Researcher: The target is UPF0237 protein ENN33_10635, from Ignavibacteria: MEKFPADDSTPASNELAEGRVIITSFGLNEPGIVAAITKSLSEAKCDIQDISQKLMEEFFTMIMIVDITNSPKDFKELQQELKEVAEKLNIKIYLQHEDVFRMMHRL

The starting minibinder is: SAETERAIFNSMKQIFRENPEIREAFALIVRRRIAGEGPPPPSSELLAAIGVLAELLAEMFGPEFLERLLRELEEDAQ

Predicted complex (target, then binder):
């Protein structure tokens, strides 16, 4: 049975691995943290594929899956921009590009 | 998905490799969880936030995910 492609009709592993970034953020929770991070990503044309977060008392942690393939900014530029957001919000934000880790192992 | 879980697992390993105090906080929290103890009293904002990270990861992928991460951290320390 043929169905409309729902963004899963591709040669899978290369495209997923090359454009996917894991963003982990945590710290003291304040209103607007998620909005500030997602605004920065949206302005950079990143595709936010999943958001998971947990709040416990005054602290939060959030993990985001983000596709940066179509961004006009590269990984280092995004990393620097989110570093600035983290400093403004007084939180920690870490970006990990899955392909960088795998490329280092496949030399 | 399995690919997503693997990507997040590798991401956590990289964060811990680059940030020893985050690694140590995470290891303490997971060891207490395995022992059936409650979270440690927060002695710092970092420890409290990493406790939330551990709970999020357990909710996403089950408590065995935390145990696998801890095992890798302990093997890397040798």
């Amino acid at each position: 049975m043929e169905k409309f492609p729902a963004d899963d009709s591709t040669p899978a592993s290369n495209e997923l691995a090359e454009g996917r970034v894991i963003i982990t953020s945590f710290g003291l929770n304040e209103p607007g943290i998620v909005a500030a991070i997602t605004k920065s990503l949206s302005e950079a044309k990143c595709d936010i594929q999943d958001i998971s977060q947990k709040l416990m008392e005054e602290f939060f942690t959030m993990i985001m899956i983000v596709d940066i393939t179509n961004s006009p900014k590269d990984f280092k530029e995004l990393q620097q921009e989110l570093k600035e957001v983290a400093e403004k919000l007084n939180i920690k934000i870490y970006l990990q590009h899955e392909d960088v880790f795998r490329m280092m192992h496949r030399l | 998905s399995a690919e997503t879980e693997r990507a997040i697992f590798n991401s956590m390993k990289q964060i811990f490799r680059e940030n020893p105090e985050i690694r140590e906080a995470f290891a303490l929290i997971v060891r207490r969880r395995i022992a059936g103890e409650g979270p440690p009293p927060p002695s710092s904002e970092l420890l409290a936030a990493i406790g939330v990270l551990a709970e999020l990861l357990a909710e996403m992928f089950g408590p065995e995910f935390l145990e696998r991460l801890l095992r890798e951290l302990e093997e890397d320390a040798q």

Modeller: All structures and binding outcomes here are computed predictions, not experimental measurements.

Researcher: What is the expected outcome of Leu57Met, Glu59Ser and Met60Phe, in the binder's third helix?

Modeller: Probably much weaker binding, so the starting design remains the template. Ser59 loses the salt bridge to target Lys54, Met57 only grazes target Ile63, and Phe60 still meets target Ser52. Losing the charge pair may matter, but the changes cannot be separated.

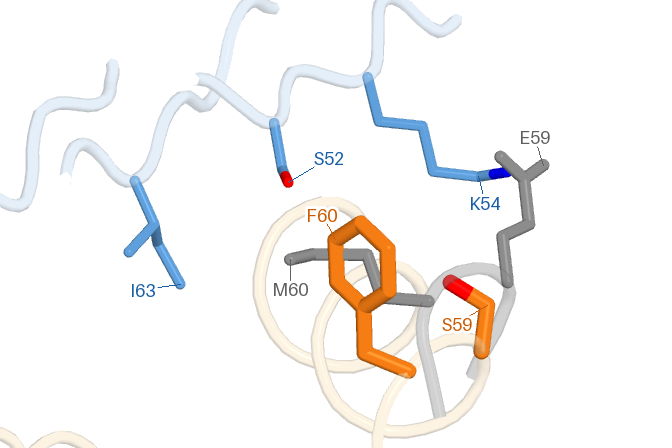
Met60Phe and Glu59Ser, with old side chains gray, new ones orange, and target Ser52, Lys54 and Ile63 blue. Each close-up shows one of several predicted models, with close polar atoms joined by dashes; a bond that most other predictions lack is treated as absent in the text.

Researcher: How would a candidate fare with Asn10Phe in the first helix and Val52Ile and Leu57Val in the third?

Modeller: Likely far worse than the template. Position 10 loses target Phe101, Ile52 keeps most of valine's partners but loses target Phe60, and the shorter Val57 hardly reaches target Ile63. Side-chain shape may matter as much as hydrophobicity here.

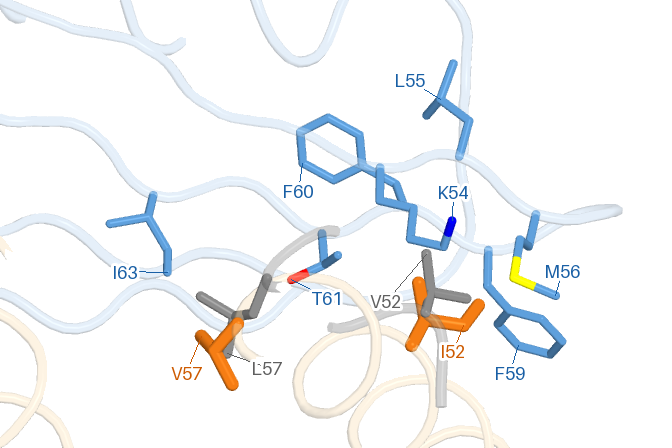
Val52Ile and Leu57Val with target Lys54, Met56, Phe59, Phe60, Thr61 and Ile63.

Researcher: What effect should Ser11Ile in the first helix have, with Ile50Trp and Val52Gln in the third?

Modeller: They are expected to diminish binding greatly. In the template, Ser11 meets target Ile22 and Gln96, Ile50 meets target Phe26, and Val52 lies against target Met56 and its neighbours. This candidate cannot be placed reliably, so there are no new contacts to explain the result.

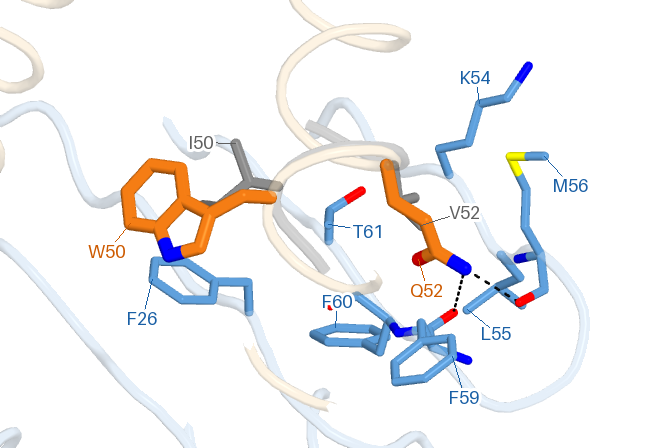
Val52Gln and Ile50Trp with target Phe26, Met56, Phe59 and Thr61.

Researcher: What outcome is expected for Glu45Pro, early in the third helix?

Modeller: Probably improved binding, and this becomes the template. Proline keeps the contact with target Phe59 but not Leu28, while binder Thr4 gains target Ile65. Proline often suits a helix's first turn, so its rigid backbone may be the benefit.

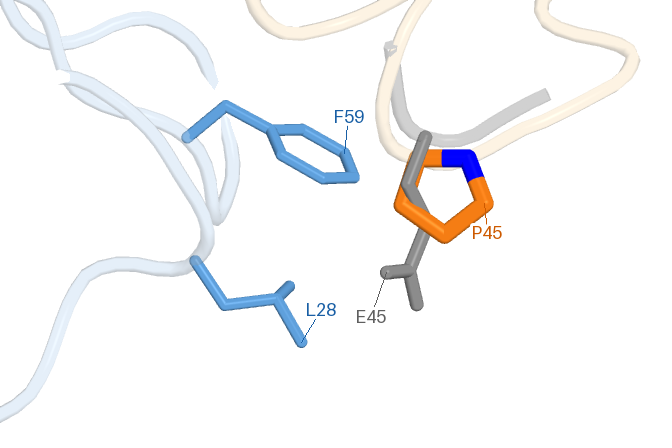
Glu45Pro with target Leu28 and Phe59.

Researcher: Were the binder to carry Ala7Gly, Val52Tyr and Glu59Ala, how would it fare?

Modeller: Likely far worse. In the first helix, Gly7 only brushes target Ile22 and Glu98, where alanine rested. Tyr52 loses target Phe60 and Thr61, and Ala59 gives up the salt bridge to target Lys54. Tyrosine may be too bulky for valine's site, though any of these changes could contribute.

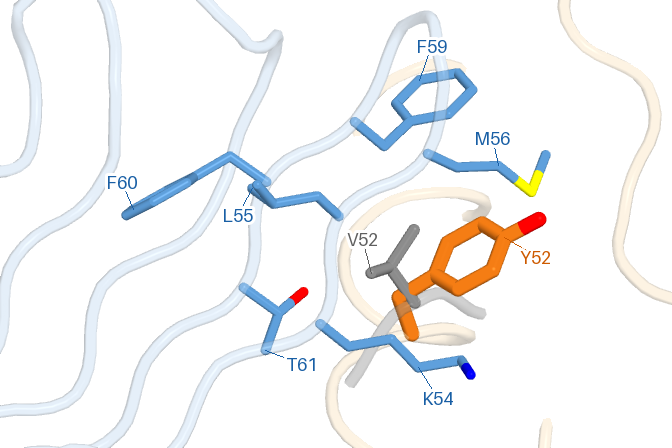
Val52Tyr with target Lys54, Met56, Phe59, Phe60 and Thr61.

Researcher: What is the expected effect of Pro45Leu?

Modeller: It is expected to diminish binding sharply. Leucine keeps target Phe59 and adds Leu28, so the contacts don't explain the drop. Proline outperforming both glutamate and leucine suggests that its backbone constraint matters.

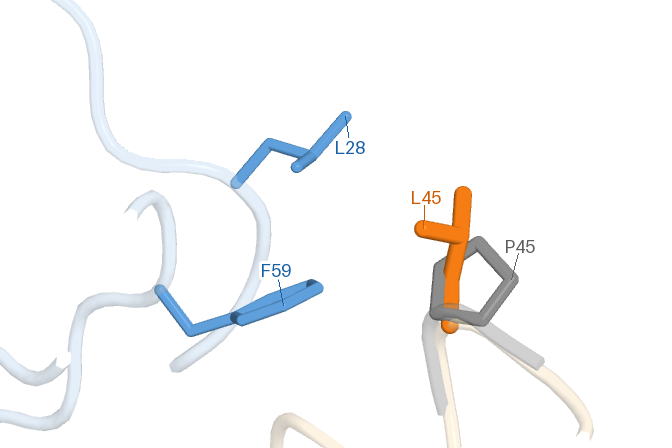
Pro45Leu with target Leu28 and Phe59.

Researcher: What outcome do you expect from Thr4Val and Glu18Phe in the first helix, with Glu55Asp in the third?

Modeller: Probably diminished binding. Val4 still touches target Ile65 but, lacking a hydroxyl, loses the hydrogen bond to target Arg20. Phe18 finds no steady partner where glutamate grazed target Gln96, and Asp55 keeps target Lys54 but loses Met56.

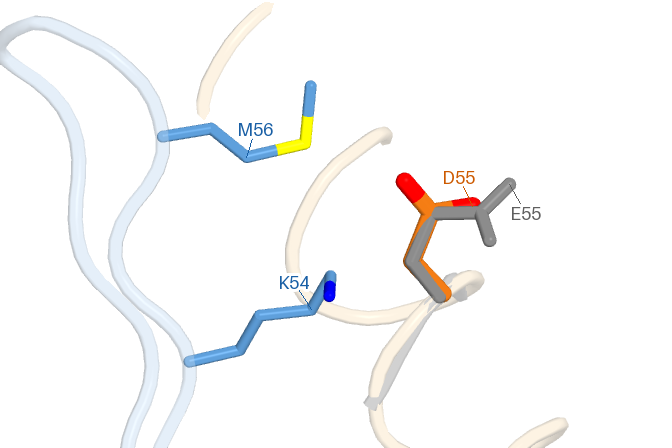
Glu55Asp with target Lys54 and Met56.

Researcher: How would Met12Gln in the first helix fare, with Ala48Gly and Gly51Asn in the third?

Modeller: Likely better, and all three enter the template. Gln12 hydrogen-bonds to target Thr24, where methionine only rested. Gly48 largely lets go of target Phe59, which binder Pro42 now meets, and Asn51 grazes target Met56. A polar partner plausibly suits threonine's hydroxyl, but no single change can take the credit.

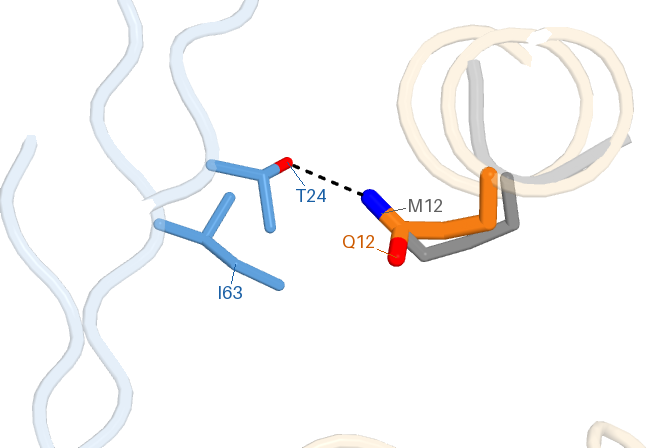
Met12Gln with target Thr24 and Ile63.

Researcher: What should Ser11Phe, Gln12Ser and Glu55Val do to binding?

Modeller: They are expected to weaken it greatly. Phe11 adds target Tyr94 and Leu95 to serine's contacts, but the short Ser12 loses the hydrogen bond to target Thr24, and Val55 loses target Lys54. Binder Gln14 and Ile15 also shed contacts, perhaps because the ring displaces the first helix.

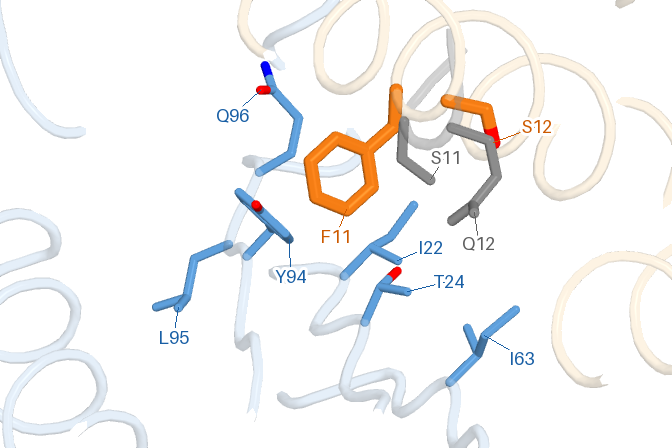
Ser11Phe and Gln12Ser with target Ile22, Thr24, Tyr94, Leu95 and Gln96.

Researcher: What is the expected outcome of Glu55Asp alone?

Modeller: Probably unchanged binding, so the template keeps glutamate. Aspartate retains target Lys54 and Met56 and forms a salt bridge to the lysine, while binder Val52 loses target Phe59. This hints that the earlier drop involved Thr4Val or Glu18Phe, although the template now differs.

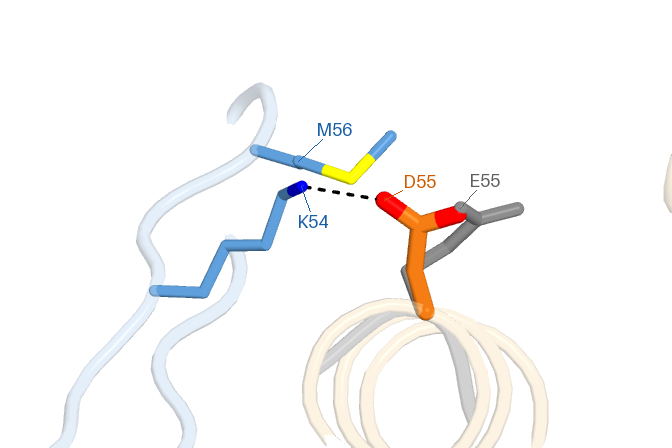
Glu55Asp with target Lys54 and Met56.

Researcher: How would a candidate with Ala49Glu, in the third helix, fare?

Modeller: Likely on par with the template, which stays. Glu49 keeps target Phe26, Gly27 and the backbone hydrogen bond to Thr61, adding target Phe59 and a salt bridge to Lys92. Binder Pro42 and Pro45 lose target Phe59 and Leu28 respectively, which may offset those gains.

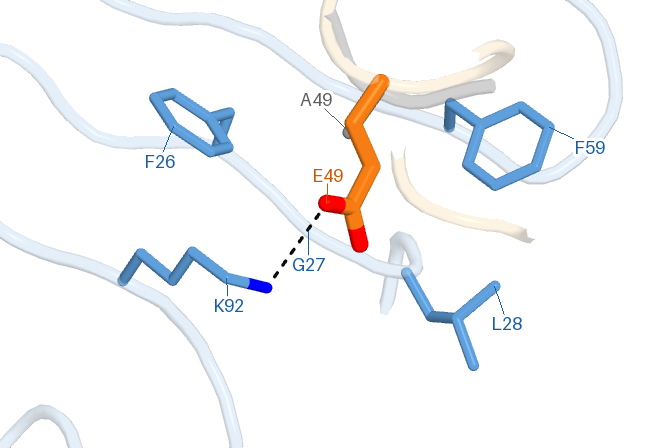
Ala49Glu with target Phe26, Gly27, Leu28, Phe59 and Lys92.

Researcher: What effect is expected from Gln12Met, Val52Ala and Leu56Ala?

Modeller: Binding is expected to fall steeply. Met12 touches target Thr24 without the hydrogen bond. Ala52 retains only target Met56 and Thr61, and Ala56 only target Lys54. The third helix also loses its backbone hydrogen bonds to target Thr61, suggesting that the larger side chains help seat it against the strands.

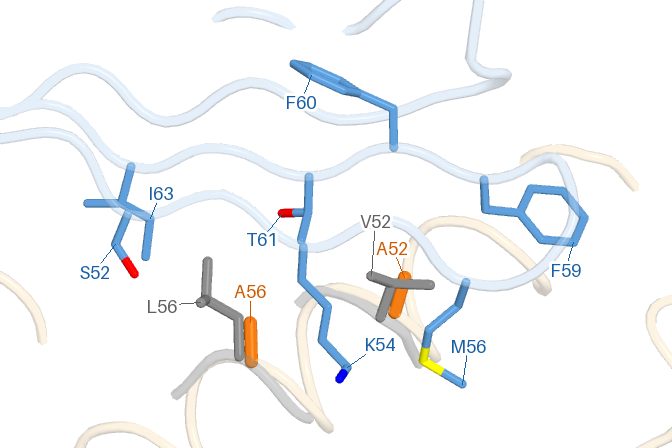
Val52Ala and Leu56Ala with target Ser52, Lys54, Met56, Phe59, Thr61 and Ile63.

Researcher: What outcome is expected for Ile22Leu, in the binder's second helix?

Modeller: Probably unchanged binding, and isoleucine stays. Leucine lies against the same target rings, Phe26 and Tyr94, so either hydrophobic shape seems to fit. Binder Leu53 gains contacts without evident benefit.

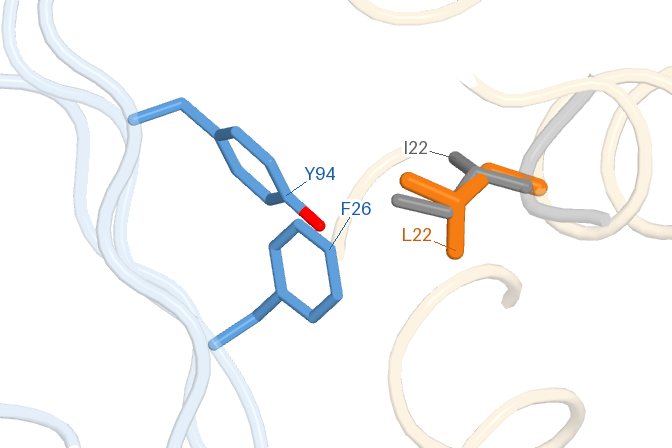
Ile22Leu with target Phe26 and Tyr94.

Researcher: And how would the binder fare with Ile22Gln?

Modeller: Likely worse than the template. Glutamine touches both rings and even hydrogen-bonds to target Tyr94, while binder Ile15 loses target Gln96. The new bond may not repay the cost of stripping water from an amide in this aromatic patch.

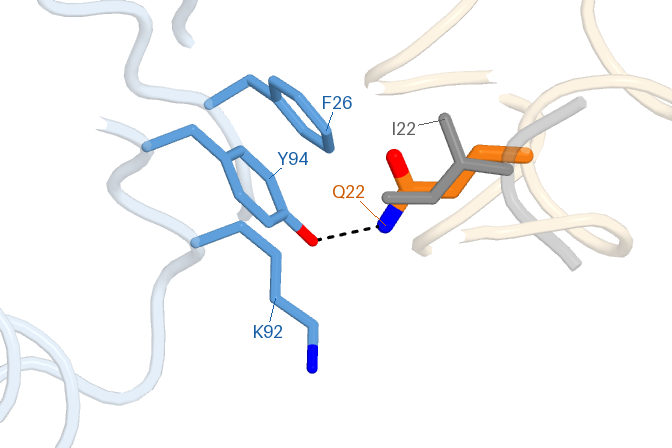
Ile22Gln with target Phe26, Lys92 and Tyr94.

Researcher: What is the expected effect of Ala7Pro?

Modeller: It is expected to have essentially none, so alanine stays. Proline keeps target Glu98, while binder Thr4 gains target Ile65 and binder Ile8 loses target Ile22. Proline can disrupt a helix, but seems tolerated here.

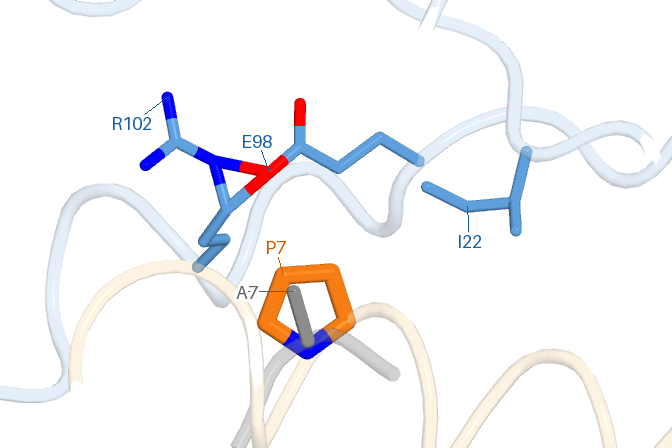
Ala7Pro with target Ile22, Glu98 and Arg102.

Researcher: What outcome do you expect from Ile15Tyr, Asn19Met and Ala49Gln?

Modeller: Probably much weaker binding. In the first helix, Tyr15 keeps target Tyr94 but trades Thr24 and Gln96 for Phe26. Binder Met19 and Ile22 both lose target Tyr94, while Gln49 keeps alanine's contacts and adds target Phe59. Crowding around the target's tyrosine is one possible cause.

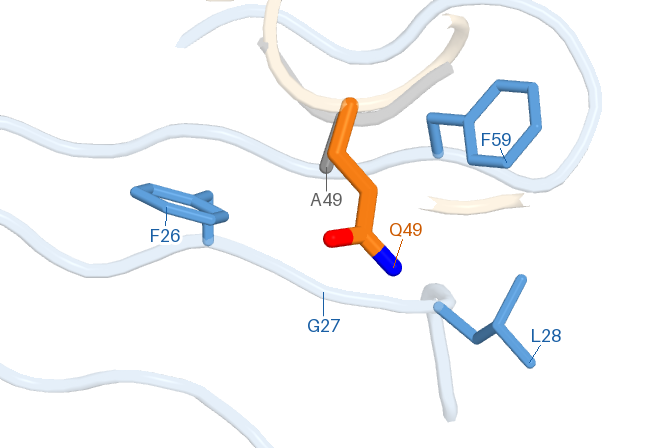
Ala49Gln with target Phe26, Gly27, Leu28 and Phe59.

Researcher: How would Asn19Glu fare, in the loop after the first helix?

Modeller: Likely on par with the template, so it is not carried forward. Glutamate rests against target Tyr94 as asparagine does, suggesting that this spot accepts either polar side chain.

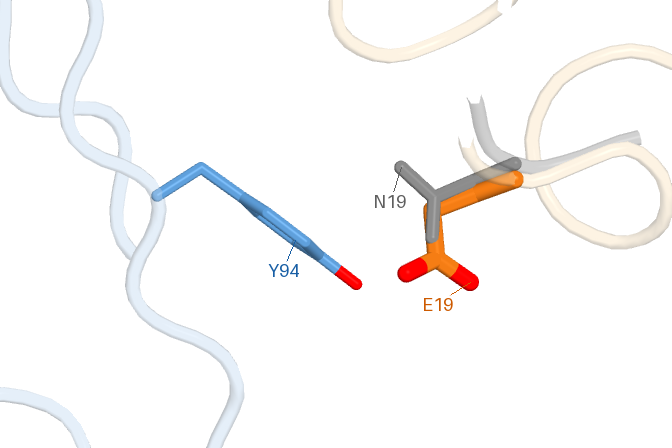
Asn19Glu with target Tyr94.

Researcher: Which design is best overall?

Modeller: The one carrying Met12Gln, Glu45Pro, Ala48Gly and Gly51Asn, which has a confidently modelled interface and is predicted to bind far better than the start: SAETERAIFNSQKQIFRENPEIREAFALIVRRRIAGEGPPPPSSPLLGAINVLAELLAEMFGPEFLERLLRELEEDAQ

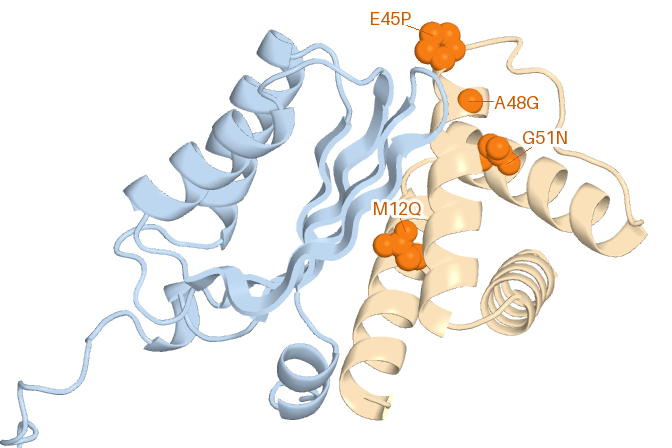
The final complex, with the target pale blue, the binder pale orange and side chains that differ from the start as orange spheres.

Researcher: What does this target want from a binder?

Modeller: The predictions favor medium-sized hydrophobic side chains against its strands. Binder Val52, Leu53, Leu56 and Leu57 cover the area around target Met56, Thr61 and Ile63, while binder Ile15, Ile50 and isoleucine or leucine at 22 cover the patch formed by target Phe26 and Tyr94. The binder's backbone at 49 and 53 hydrogen-bonds to target Thr61.

Proline at binder position 45 has the clearest support. Gln12 facing target Thr24, and acidic residues at 55 and 59 facing target Lys54, also appear favored, though that evidence comes from grouped changes.

The predictions argue against glutamine at binder position 22, and against combinations that replace Val52, shrink Leu56, alter Leu57 or add bulk at 11 or 15. An extra salt bridge or hydrogen bond does not by itself ensure better predicted binding.